Designing a minibinder for an archaeal UBC core domain

The target is a UBC core domain-containing protein from Archaea: MPLPRDLLLKRIKNEIRECKRKLKHHFVVSDPEFKKLPLEITVTLVNTPGPIWSDGRVIHKFTHKLKIIITEDYPYQTPIVRWKSPIFHPNIMPPEDGGYVCTKLLEGWSFKSNLLAFIKGLEVLLANPNPQNPFETDACTRAAEYFNKHPYNPPEIKEKKPKILRENGEDK

The starting binder has 63 residues: MKNKKEEEFLEEMLDFLTKMTDYLFEMYPKARKSGGGGEIIMKIIIIILDIIDKISDIAEELQ

This is the structural model for those sequences.
């Protein structure tokens, strides 16, 4: 049963502000007007490792763009996600295939779940490809075959201030 | 940051108020279904969300 529209819009505004507060510069979001549903936001996950295919191998990409669509049925339904940047992942379609994301990552979703939990769930999914149940597209099937043989092993990320030595461009 | 303790206090306040709204959101559909208290719970949630919004403004000014 949907929430009243004005209550839902206020809830979504507060949840976006919570994401900004908790995730800080890891979470970059468009500034929507909180006047109508569905609400569309563009999200950039920063300093968040995920796999891409480059030059015959998997490498880590740390910036990922996606669109989140929050409908009138939120929070009883999860947000809709459309991936908008390159990806090599069994459970995330690349943008050329529509950018669909396997929302099964949110086991136990309830009306107490929120956008912060959703974003953290996407980060976990991104770092943990599940090759057992890929989307049945060429891209996702190939990613599943690869990760069945070569488990994905993303680096640990800690937020650090920029260093001058890092700006010398070595090995990046 | 000069006011590191103030920022921590505001963060704790926001977390507490968010948990209060989580509880009230759980109660809201039950009260609405039973035909009593749903409108009052909704009004209280709106007030708390507005308070969270204002405290968030203060927290952003400290950054």

The target's site has a helical stretch rich in positive charge, including K10, R11, K13, R17, R21 and K22. Hydrophobic L7 lies at one end, near loop residues L3, P4 and F111. The binder meets this surface with two helices.

All structures and outcomes here are computed, and none rests on a binding measurement. Each trial makes substitutions in the binder and is compared with the baseline, the best design so far.

Problem 1. What does E11D, in the binder's first helix, do?

Solution. It ranks higher and becomes the baseline. E11 forms salt bridges with target R21 and K22 and also rests against K22. D11 keeps just the bridges. The shorter acid may hold its charge in place with less flexibility, though the contacts show no obvious gain.

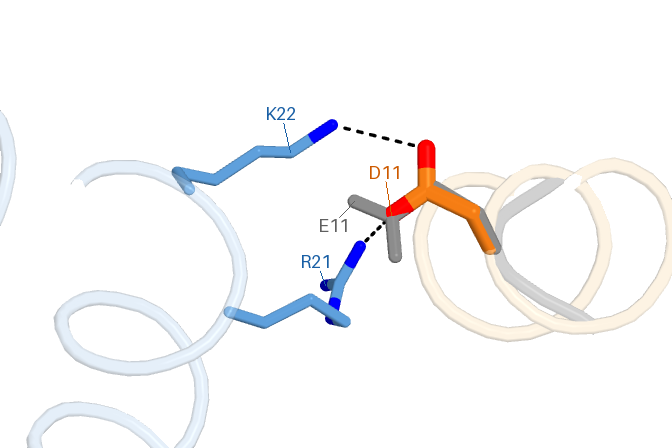
E11D beside target R21 and K22, with the old side chain gray, the new one orange and target residues blue. Dashes in these pictures mark polar contacts in a single prediction; the discussion ignores those that don't recur across predictions.

Problem 2. How do R32N in the first helix and M42Y in the second fare together?

Solution. The pair is predicted to strengthen binding, and both are kept. N32 gives up the contact R32 makes with target M1. Y42 lies against target P4 and L7, where M42 reaches only P4, and binder I46 now meets L7 too. Fuller coverage of this hydrophobic patch is a plausible cause, but neither substitution is tested alone.

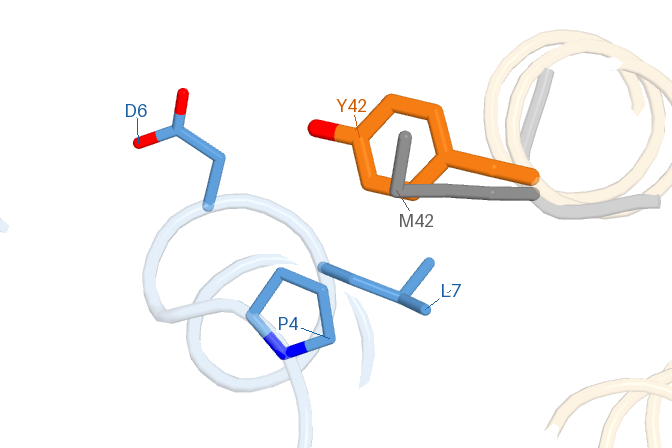
M42Y with target P4, D6 and L7.

Problem 3. What follows from D53N in the second helix?

Solution. The design ranks far lower, so D53 stays. The aspartate forms salt bridges with target K13 and R17. Asparagine still touches K13 and hydrogen-bonds to R17, and binder E26 gains contact with target K112. The similarly sized but neutral amide probably offers too little in exchange for the ion pairs.

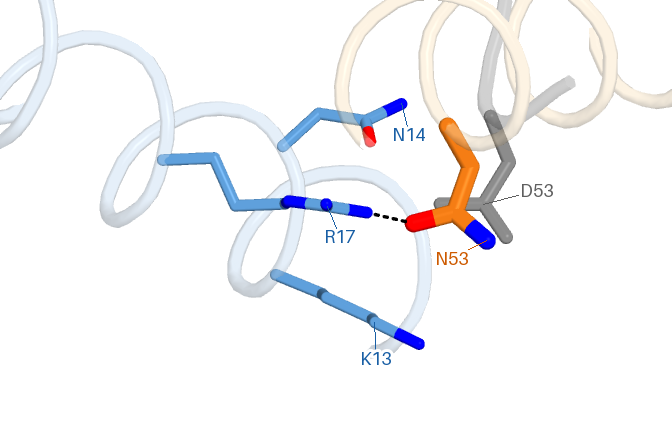
D53N with target K13, N14 and R17.

Problem 4. What if K4E in the first helix accompanies E60D in the second?

Solution. Predicted binding weakens, and the baseline stands. Position 4 makes no lasting contact with the target in either form, while both E60 and D60 pair with target R17. The shorter acid may reach it less comfortably, but the contacts do not explain the drop.

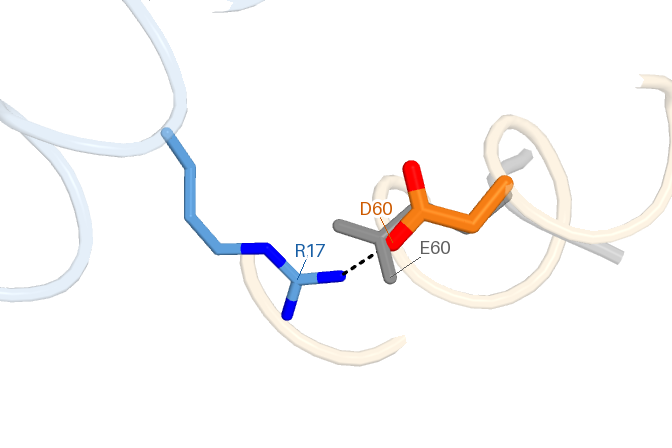
E60D with target R17.

Problem 5. Where do M1S, at the binder's N-terminus, and P29V, in its first helix, leave the design?

Solution. It ranks higher, and both join the baseline. Binder position 1 stays off the target. P29 only grazes target Y76, whereas V29 sits against F111. Binder F25 also gains F111, and E26 gains K112. Removing a proline may regularize the helix and seat it against this target loop, although M1S could contribute.

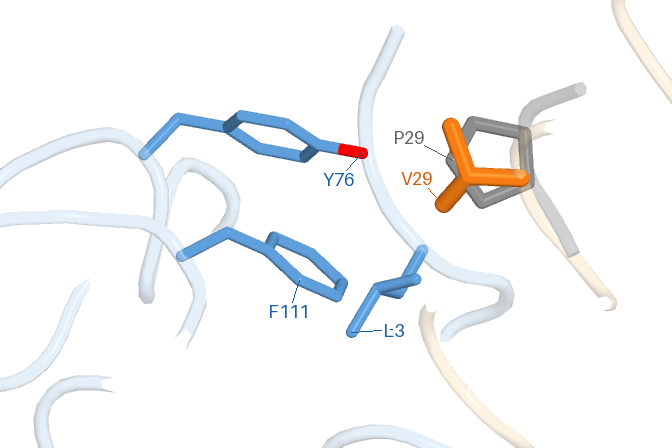
P29V with target L3, Y76 and F111.

Problem 6. How does the first helix take F25Q?

Solution. This substitution is predicted to weaken binding and is dropped. F25 nestles among target L3, L7, R11 and F111. Glutamine keeps L7 and hydrogen-bonds to R11 but loses the rest. Binder Y28 also leaves target L3, and V29 leaves F111. The aromatic ring appears to hold together a hydrophobic cluster that a polar side chain cannot sustain.

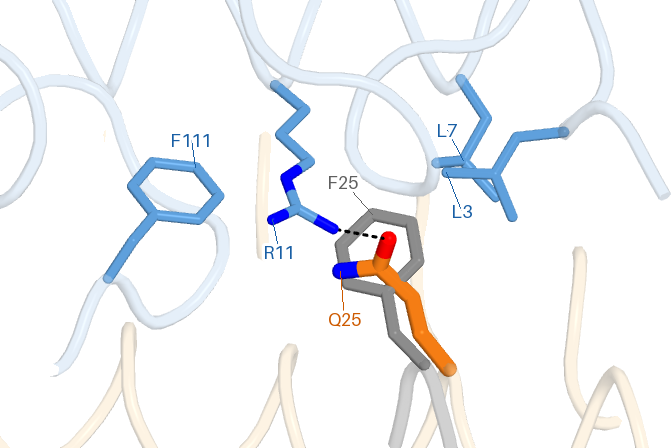
F25Q with target L3, L7, R11 and F111.

Problem 7. What comes of E26Y in the first helix with D50W in the second?

Solution. The result ranks far lower, and neither is kept. Y26 still leans on target K112 but lacks the salt bridge E26 makes there. D50 pairs with target K10, while W50 finds no stable partner. Losing charge pairing on both helices probably explains the fall, though each substitution's share is unknown.

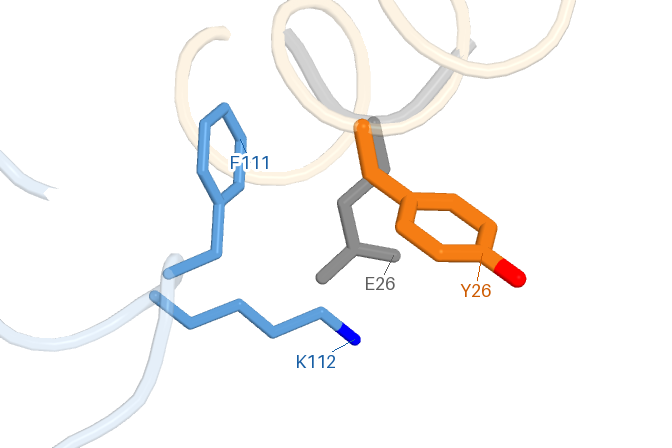
E26Y with target F111 and K112.

Problem 8. What about N3R in the first helix with D53F in the second?

Solution. The ranking is about level, and the baseline is retained. Position 3 does not engage the target before or after. F53 loses the salt bridges to target K13 and R17 and the backbone hydrogen bond to R17, and instead lies along K10, K13 and N14. Binder T18 gains a hydrogen bond to target N14 as I52 moves off it. Lysines have long hydrocarbon stems, so a ring resting on them may repay the lost charge.

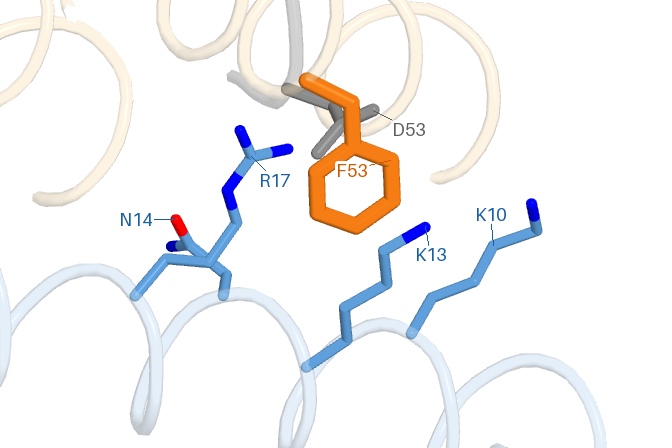
D53F with target K10, K13, N14 and R17.

Problem 9. How do L14I in the first helix and L49E in the second compare with the baseline?

Solution. They rank lower and are discarded. Position 14 touches target R21 either way. L49 rests against target K10 and N14, while E49 forms a salt bridge with R11 and hydrogen bonds with N14. Binder D22 also pairs with R11. These polar gains may not cover the cost of pulling a charge out of water, or I14 may fit less well.

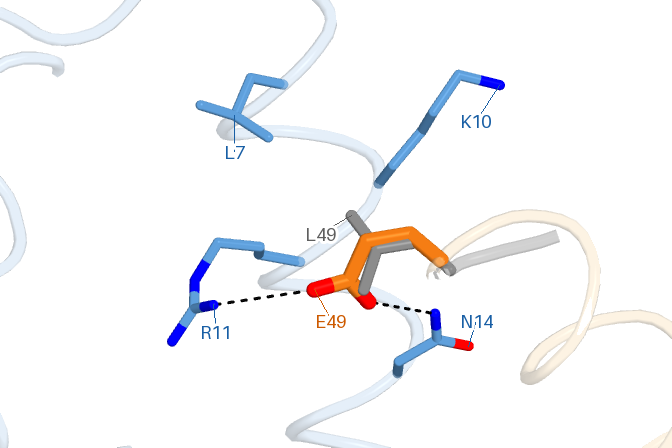
L49E with target L7, K10, R11 and N14.

Problem 10. What happens when D53F is paired with K4E?

Solution. Predicted binding hardly moves, so the baseline remains. E4, like K4, has no persistent target partner. F53 again trades the aspartate's ion pairs for contact with target K10, K13 and N14, with the same shifts at binder T18 and I52.

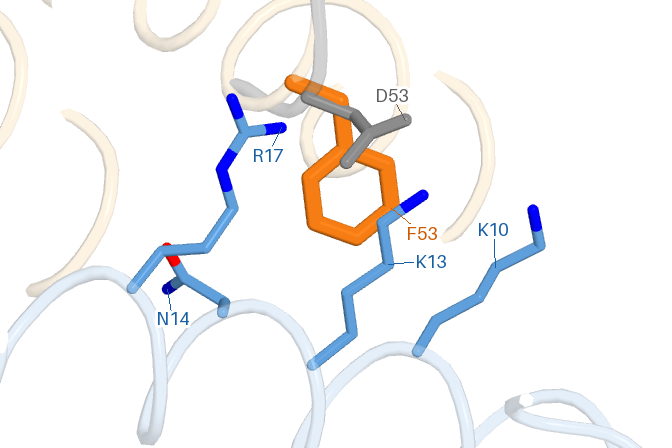
D53F, made alongside K4E, with target K10, K13, N14 and R17.

Problem 11. What does D53F do alone?

Solution. It ranks about the same and is not adopted. The ring makes the same contacts, and binder D11 now also leans on target R21. This isolates the exchange: phenylalanine can stand in for aspartate, whereas asparagine fared much worse on an earlier baseline. Broad packing therefore seems able to replace the charge.

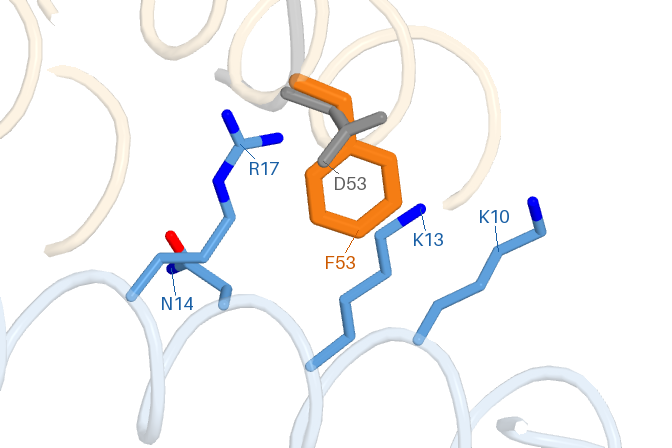
D53F alone, with target K10, K13, N14 and R17.

Problem 12. What is the effect of D11N in the first helix with I45V in the second?

Solution. Binding is predicted to weaken, and both are rejected. N11 touches target R21 but loses the salt bridges D11 makes to R21 and K22. V45 meets target L7 as I45 does, with a smaller side chain. Binder L49 picks up contacts with target R11 and N14. Lost charge is the more visible explanation, but thinner packing may matter too.

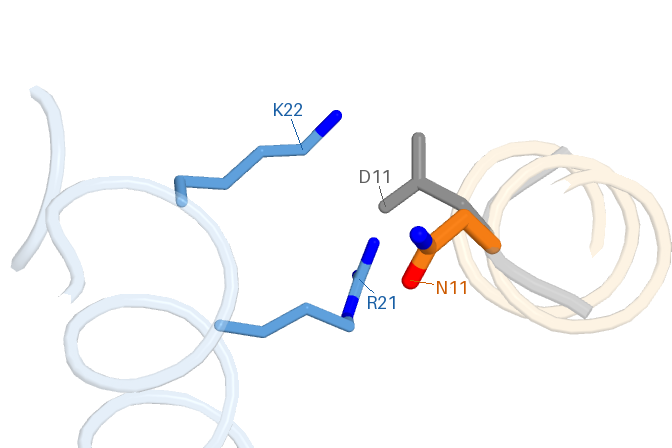
D11N with target R21 and K22.

Problem 13. How does the binder respond to D15E in the first helix and D53Q in the second?

Solution. It ranks far lower, leaving the baseline in place. D15 bridges to target R21 and K22, despite sitting near the like-charged E18. E15 keeps only K22. Q53 loses the aspartate's salt bridges and its contact with target K13, retaining the backbone hydrogen bond to R17. As with asparagine, an amide seems to supply neither charge nor enough packing, though D15E may share the blame.

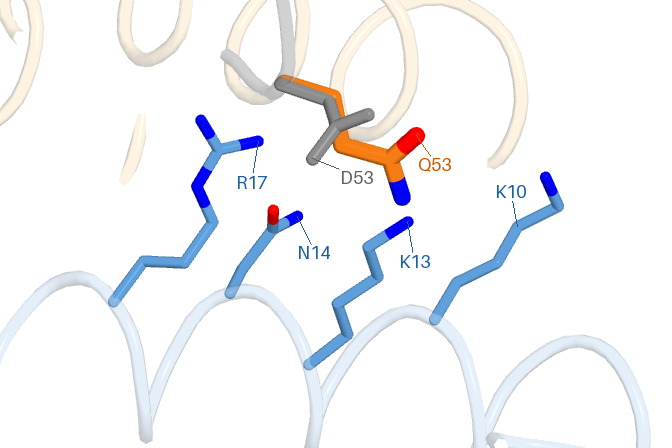
D53Q with target K10, K13, N14 and R17.

Problem 14. Does K4E matter by itself?

Solution. The ranking is essentially unchanged, and K4 stays. Neither side chain holds on to the target. This points toward E60D as the cause of the drop in trial 4, although that trial used an earlier baseline.

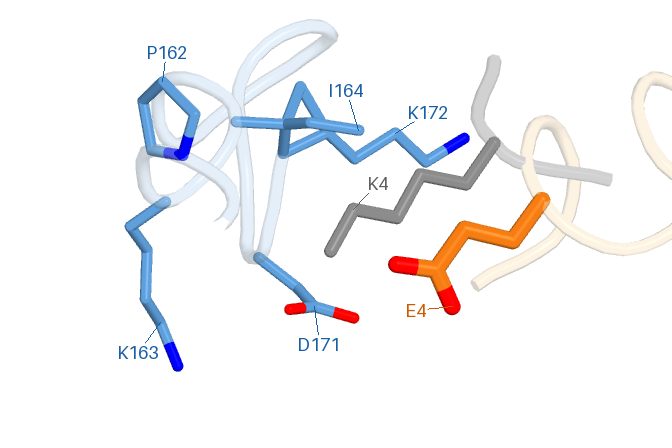
K4E with target P162, K163, I164, D171 and K172.

Problem 15. And what of K4R?

Solution. Predicted binding stays much as it is, and so does the baseline. Arginine likewise forms no regular target contact, which probably explains why position 4 accepts either charge.

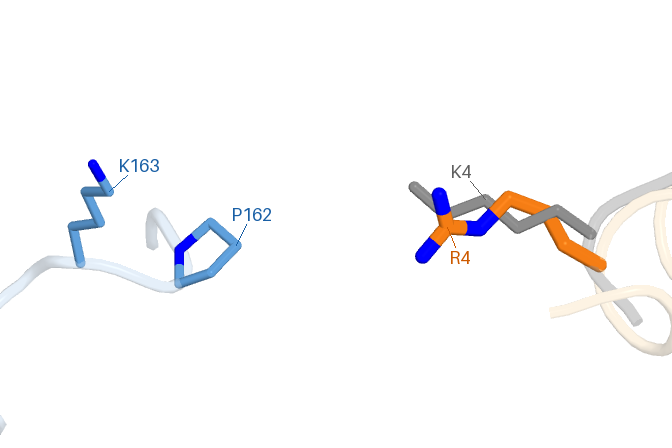
K4R with target P162 and K163.

Problem 16. What do the neighboring second-helix substitutions L49I and D50N do?

Solution. Together they rank lower and are set aside. I49 keeps the leucine's contacts with target K10 and N14, but N50 merely brushes K10, where D50 forms a salt bridge. Binder I52 also loses target N14. The missing ion pair is a likely cause, as it may be with D50W, but isoleucine's different branching could also count.

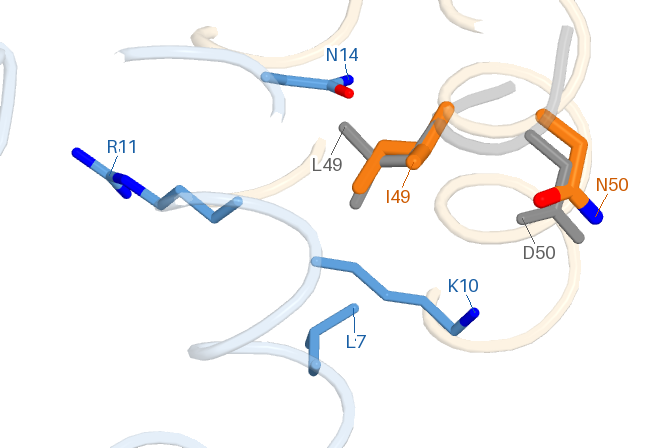
L49I and D50N with target L7, K10, R11 and N14.

The best design overall comes from trial 5. It carries M1S, E11D, P29V, R32N and M42Y, ranks far higher than the start and has a confidently predicted interface.

Its sequence is: SKNKKEEEFLDEMLDFLTKMTDYLFEMYVKANKSGGGGEIIYKIIIIILDIIDKISDIAEELQ

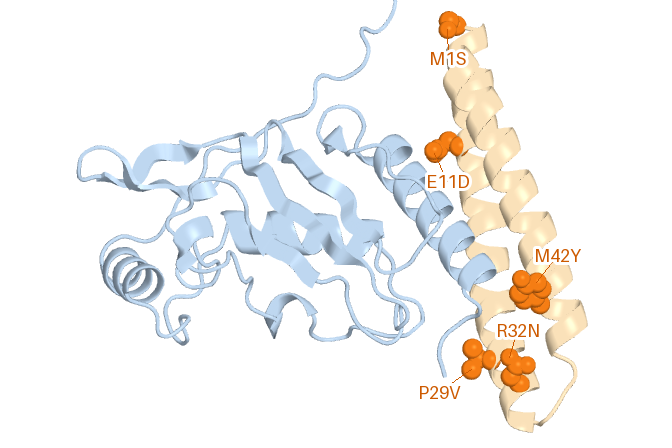
The final complex, with the target pale blue, the binder pale orange and side chains that differ from the start as orange spheres.

For this target, the predictions favor a binder that combines hydrophobic packing with a row of acids. Binder F25, Y28, V29, Y42, I45 and I46 cover the patch formed by target L3, P4, L7 and F111. The aromatic ring at 25 has the most direct support, while V29 and Y42 each arrive with another substitution. Nearby, the favored designs keep leucine at 49, against target K10 and N14.

The acids meet the target's positive charges: binder D11 and D15 with R21 and K22, E26 with K112, D50 with K10, D53 with K13 and R17, and D57 and E60 with R17. Length seems to matter, with aspartate preferred at 11 and, less certainly, glutamate at 60. Position 53 accepts aspartate or phenylalanine, and position 4 tolerates either charge.

The predictions disfavor neutral amides at 25 and 53. On evidence from paired substitutions only, they also discourage removing the acids at 11, 26 and 50 or introducing one at 49.